# Variants of a minibinder against a Leuconostoc hydrolase

The target was a hydrolase from Leuconostoc.

Target sequence: MIMKLKQADLLFVKNGHSDLDEGIAESTGNFVHVAILADEENVIHATADSGVCLQSLQLFLEKNKSADVYRTNVKNTKRIIINAKTHLGKPYNFSFQPGTNSFYCSQFVVTAFEDFVKFSEQPMFFGDRRKQISDFWAAYYKELNEPVPVNVLGTNPNDMSHDPQLHYVGKIDL

Starting binder sequence: SKIEEKLKKFLDEVREEKKKVKDPEEIKKLFEESIEKLKKELPELTERQQKRGFGIISAWLFVHMAKNYQKELWKKNN

All structures and outcomes below were predicted computationally, and none was measured.

## 1. p.Lys67Trp

The p.Lys67Trp swap in binder helix 3 hurt predicted binding relative to the starting design, which remained the reference. Lysine had packed against target Leu144 and hydrogen-bonded to the backbone of Glu143. Tryptophan kept only the packing, suggesting that the hydrogen bond mattered.

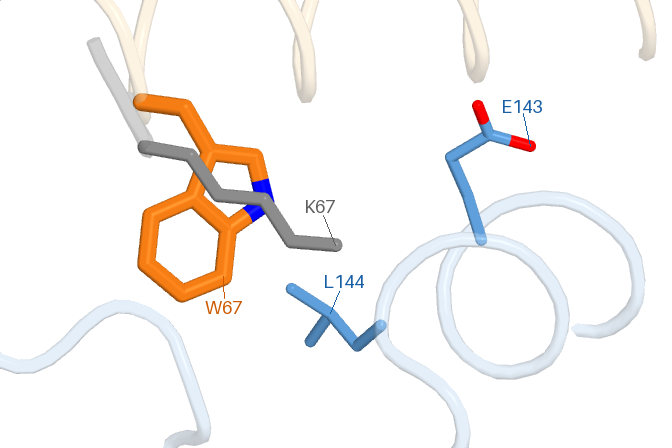
The p.Lys67Trp swap, with the old side chain in gray, the new one in orange and target Glu143 and Leu144 in blue. Each close-up shows one of several predicted models, with close polar atoms joined by dashes; the description keeps to bonds found in a majority of the models.

## 2. p.Ile56Glu

Predicted affinity fell with p.Ile56Glu, also in helix 3. Isoleucine had touched target Asp135 and Ala139, whereas glutamate reached only Ala139, and binder Trp60 lost its own contact with that alanine. A carboxylate was probably unwelcome beside the acidic Asp135.

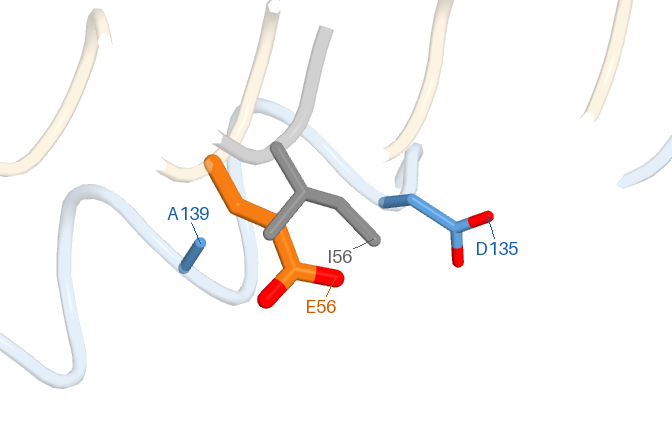
The p.Ile56Glu swap beside target Asp135 and Ala139.

## 3. p.Trp60Pro

Owing to p.Trp60Pro, the modelled complex weakened greatly. Tryptophan had rested against target Ala139 and Glu143, but the proline variant could not be placed reliably. Proline lacks a backbone amide hydrogen and may have disrupted helix 3, which carried most of the interface.

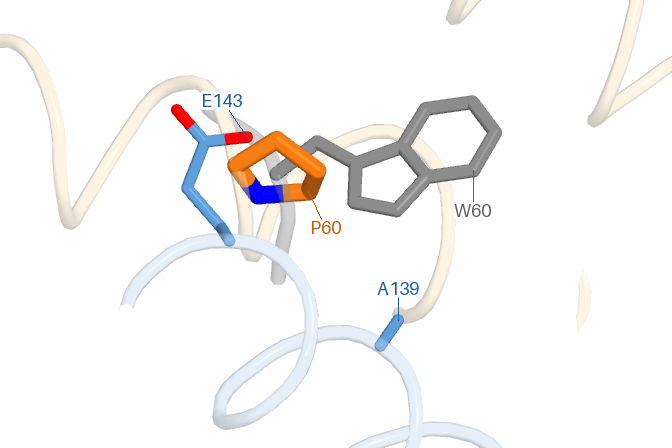
The p.Trp60Pro swap with target Ala139 and Glu143.

## 4. p.Phe31Lys and p.Ser58Arg

With p.Phe31Lys in helix 2 and p.Ser58Arg in helix 3, the binder was predicted to bind better, and it became the reference. Phenylalanine had only grazed target Glu143, and serine had only grazed target Asp19 and Leu20. Both new side chains packed against Asp19 and formed salt bridges with it. Binder Phe62 also reached that aspartate, while binder Ile56 lost contact with target Asp135. Charge pairing probably drove the gain, but neither swap could be credited alone.

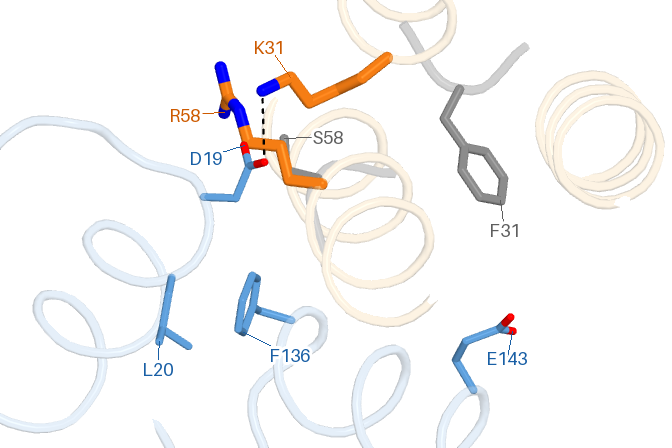
The p.Phe31Lys and p.Ser58Arg swaps with target Asp19, Leu20, Phe136 and Glu143.

## 5. p.Gln70Ser

Predicted binding stayed level with p.Gln70Ser, and the reference was kept. Glutamine, late in helix 3, had lain against target Pro91 and Phe94. The shorter serine made no lasting contact, so that packing apparently contributed little.

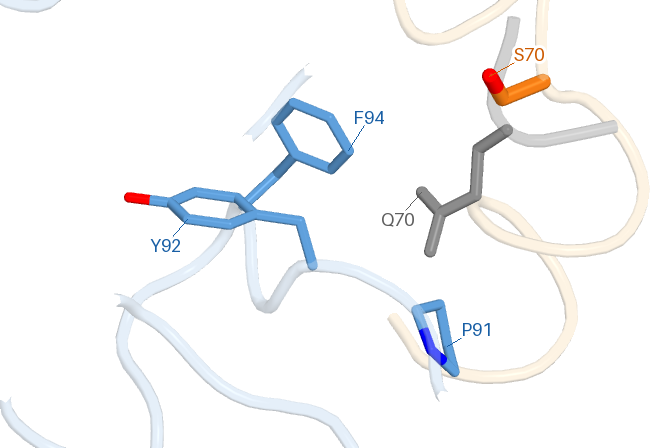
The p.Gln70Ser swap near target Pro91, Tyr92 and Phe94.

## 6. p.Asn77Glu

The p.Asn77Glu variant roughly matched the reference in computed binding and was not retained. Asparagine, at the end of helix 3, had merely brushed target Gly89. Glutamate found no steady partner, consistent with a peripheral position.

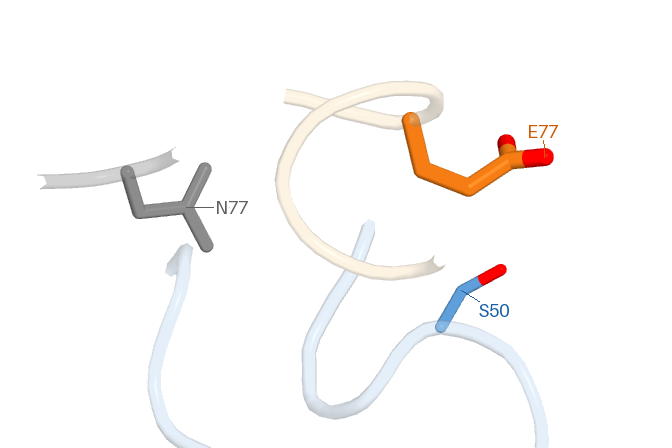
The p.Asn77Glu swap near target Ser50, with the old binder overlaid on the new pose.

## 7. p.Val63Ser

The p.Val63Ser swap in helix 3 severely hurt predicted binding. Like valine, serine touched target Tyr140, Glu143 and Leu144. Binder Leu73 gained contact with target Pro91, but binder Ile56 and Trp60 lost contact with target Ala139 and Glu143, respectively. A small polar group was probably a poor match for the nonpolar surfaces of Tyr140 and Leu144.

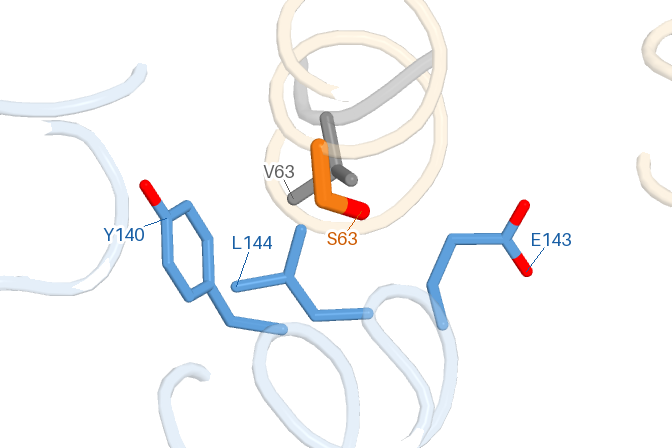
The p.Val63Ser swap among target Tyr140, Glu143 and Leu144.

## 8. p.Ala59Glu

Predicted affinity dropped sharply with p.Ala59Glu. Alanine, midway along helix 3, had nestled against target Phe136, Ala139 and Tyr140. The variant gave no dependable binding geometry, plausibly because this snug, nonpolar site could accommodate neither the length nor the charge of glutamate.

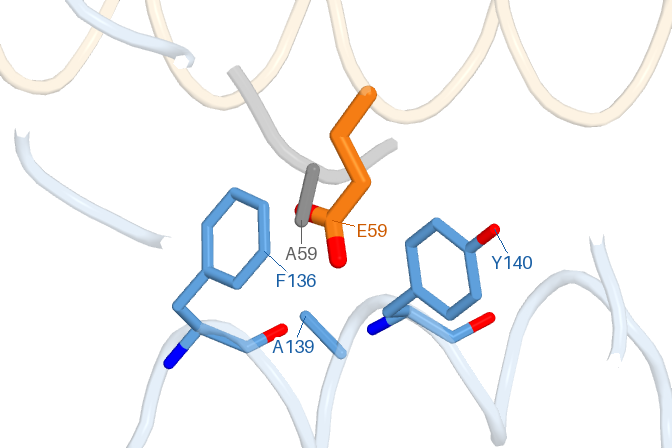
The p.Ala59Glu swap with target Phe136, Ala139 and Tyr140.

## 9. p.Trp60Ile

Owing to p.Trp60Ile, the modelled complex strengthened, and the swap was carried forward. Isoleucine kept tryptophan's contact with target Glu143 but not with Ala139, while binder Leu73 gained packing against target Pro91. Unlike proline, isoleucine can maintain helical hydrogen bonding, and its smaller bulk may have let helix 3 settle better than tryptophan did. The contacts alone did not explain the gain.

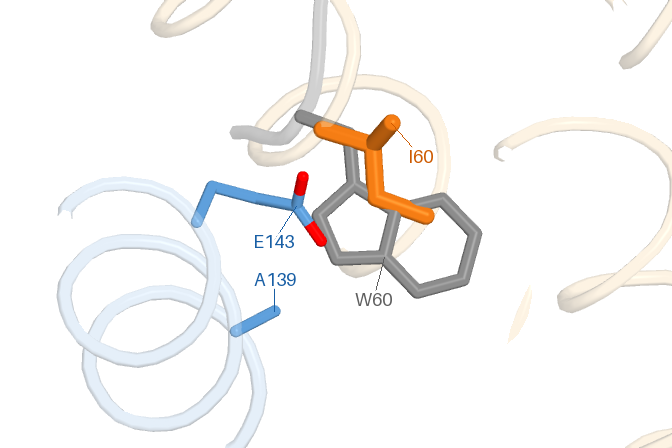
The p.Trp60Ile swap beside target Ala139 and Glu143.

## 10. p.Arg48Glu

With p.Arg48Glu in place, the binder was expected to bind about as well as the new reference, which was kept. Arginine, early in helix 3, had packed against target Arg130 despite their like charges. Glutamate formed a salt bridge instead, which perhaps added little because water screens charges at the edge of an interface.

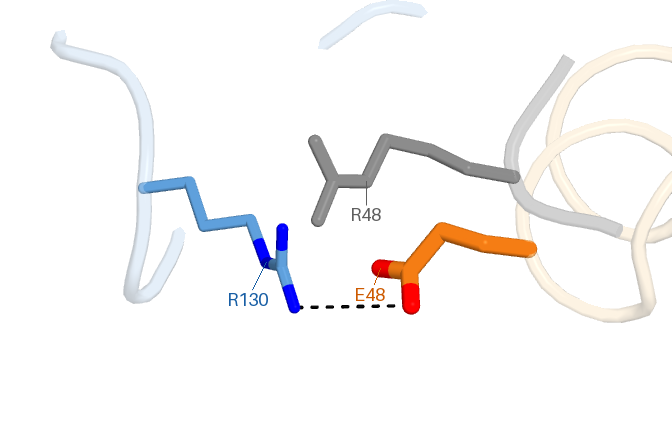
The p.Arg48Glu swap beside target Arg130.

## 11. p.Ala59Phe

Predicted binding went down steeply with p.Ala59Phe. Alanine had fitted against target Phe136, Ala139 and Tyr140, but no trustworthy arrangement emerged for the variant. Because a nonpolar ring fared poorly, as glutamate had in round 8, size was the likely shared problem.

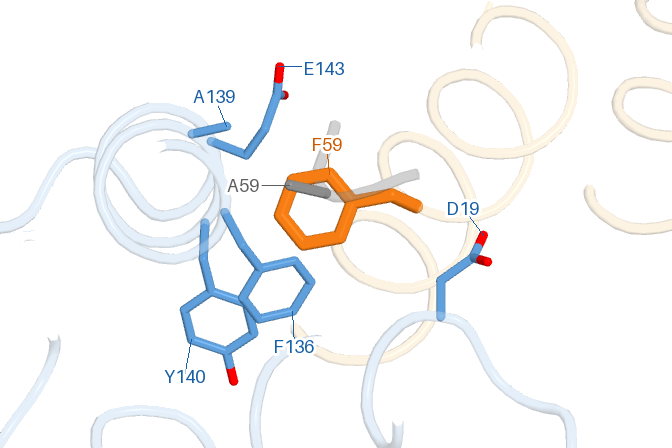
The p.Ala59Phe swap with target Asp19, Phe136, Ala139, Tyr140 and Glu143.

## 12. p.Arg48Trp

The p.Arg48Trp variant paralleled the reference in predicted binding and was set aside. Tryptophan preserved the packing against target Arg130 and removed the like-charge pairing, suggesting that any repulsion there had cost little.

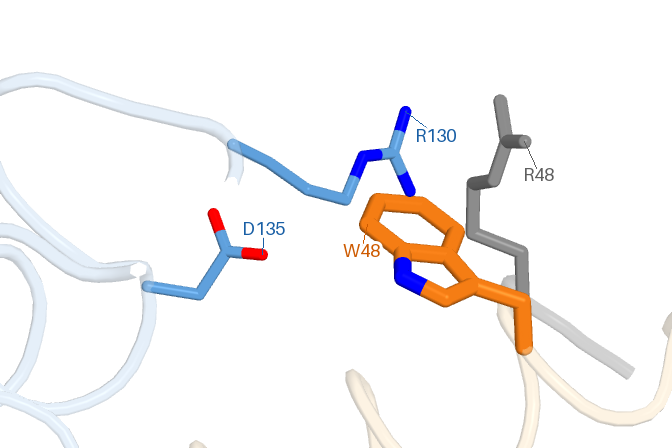
The p.Arg48Trp swap near target Arg130 and Asp135.

## 13. p.Val63Trp

The p.Val63Trp swap greatly harmed predicted binding. Tryptophan kept valine's contacts with target Tyr140, Glu143 and Leu144, reached Phe94 and hydrogen-bonded to the Tyr140 backbone. However, binder Lys67 lost both its hydrogen bond to the target Glu143 backbone and its packing against Leu144. The large ring probably crowded this neighbour, one helical turn away, at a cost that the added contacts did not repay.

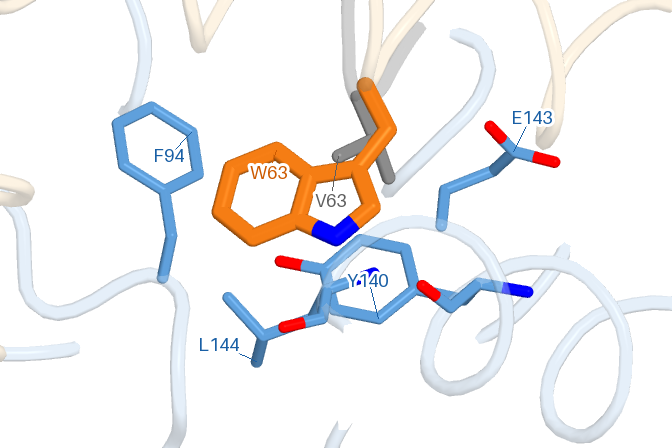
The p.Val63Trp swap among target Phe94, Tyr140, Glu143 and Leu144.

## 14. p.Gly55Ser

Predicted affinity rose with p.Gly55Ser, and this variant became the reference. Glycine had scarcely reached target Phe136, whereas serine packed against both Asp135 and Phe136. Binder Arg58 also gained contact with that phenylalanine. Serine may have filled a small gap and made helix 3 less flexible.

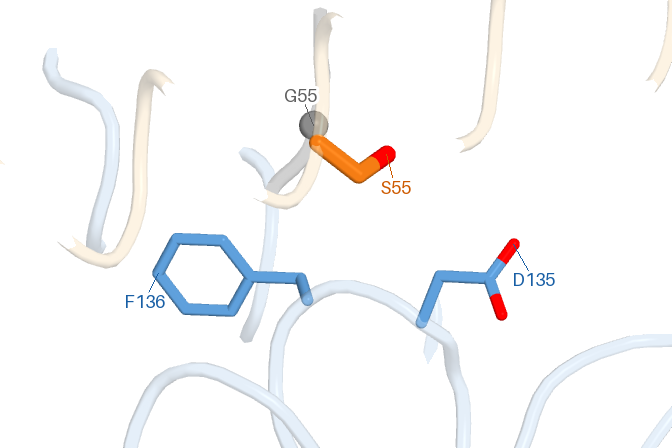
The p.Gly55Ser swap beside target Asp135 and Phe136.

## 15. p.Arg48Glu

When p.Arg48Glu was applied to the updated reference, the modelled complex stayed about as strong, and the swap was not adopted. A salt bridge again replaced the like-charge pairing with target Arg130, while binder Arg58 lost contact with target Phe136. As in round 10, reversing this charge brought no evident benefit.

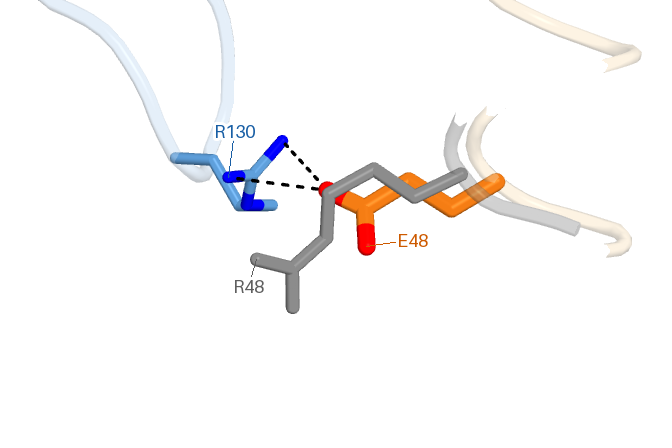
The p.Arg48Glu swap with target Arg130.

## 16. p.Arg58Leu

With p.Arg58Leu in place, the binder was predicted to bind worse, so arginine was retained. Leucine still packed against target Asp19 and Phe136 but could not form the salt bridge to Asp19. New contacts from binder Tyr69 to target Ser50 and Phe94 did not compensate, suggesting that the positive charge at binder position 58 mattered.

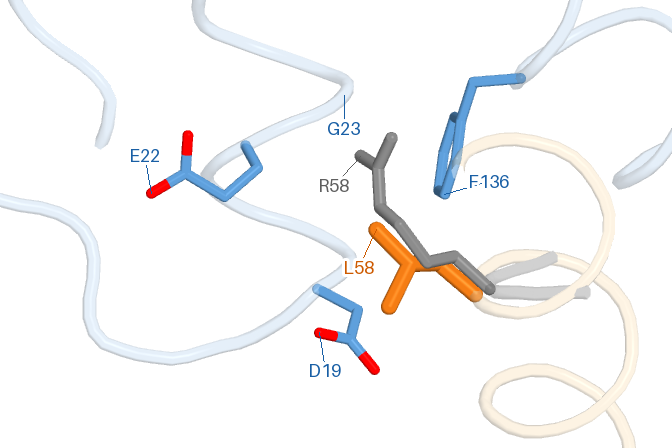
The p.Arg58Leu swap with target Asp19, Glu22, Gly23 and Phe136.

## 17. p.Leu73Asn

Predicted binding held steady with p.Leu73Asn, leaving the reference unchanged. Leucine, near the end of helix 3, had rested on target Pro91. Asparagine made no persistent contact, and binder Arg58 parted from target Phe136, so neither interaction appeared essential.

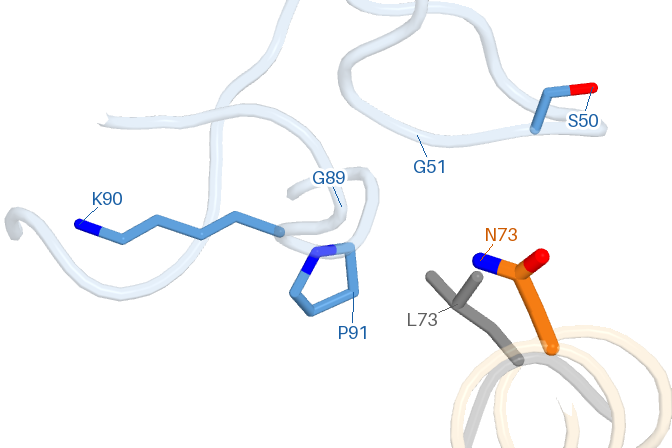
The p.Leu73Asn swap near target Ser50, Gly51, Gly89, Lys90 and Pro91.

## Best design and target preferences

The best design came from round 14 and carried p.Phe31Lys, p.Gly55Ser, p.Ser58Arg and p.Trp60Ile. Its predicted binding was far better than that of the starting design, and its interface was modelled with confidence.

Final binder sequence: SKIEEKLKKFLDEVREEKKKVKDPEEIKKLKEESIEKLKKELPELTERQQKRGFSIIRAILFVHMAKNYQKELWKKNN

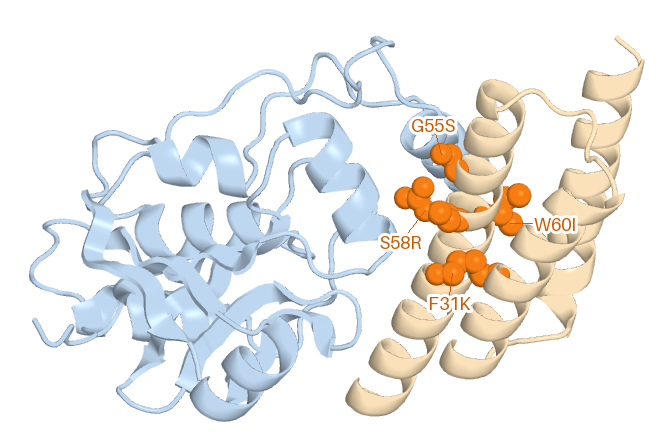
The final complex, with the target in pale blue, the binder in pale orange and side chains that differ from the start as orange spheres.

The predictions favored a close fit between binder helix 3 and the helical target surface from Asp135 to Leu144. On the binder, this meant a tiny side chain at position 59, a compact nonpolar one at 63, serine over glycine at 55 and isoleucine at 56 and 60. They also favored positive charge facing target Asp19, supplied by binder Arg58 alongside Lys31, and lysine at binder position 67 to reach the target Glu143 backbone. Binder Phe62 packed against target Asp19, Leu20, Phe94 and Tyr140, and binder Arg15 and Lys18 formed salt bridges with target Glu143, but these positions were never varied.

Binder positions 48, 70, 73 and 77 tolerated the swaps tried. The predictions disfavored larger side chains at 59, a small polar or bulky one at 63, proline at 60, an acid at 56, and hydrophobic replacements for Arg58 or Lys67.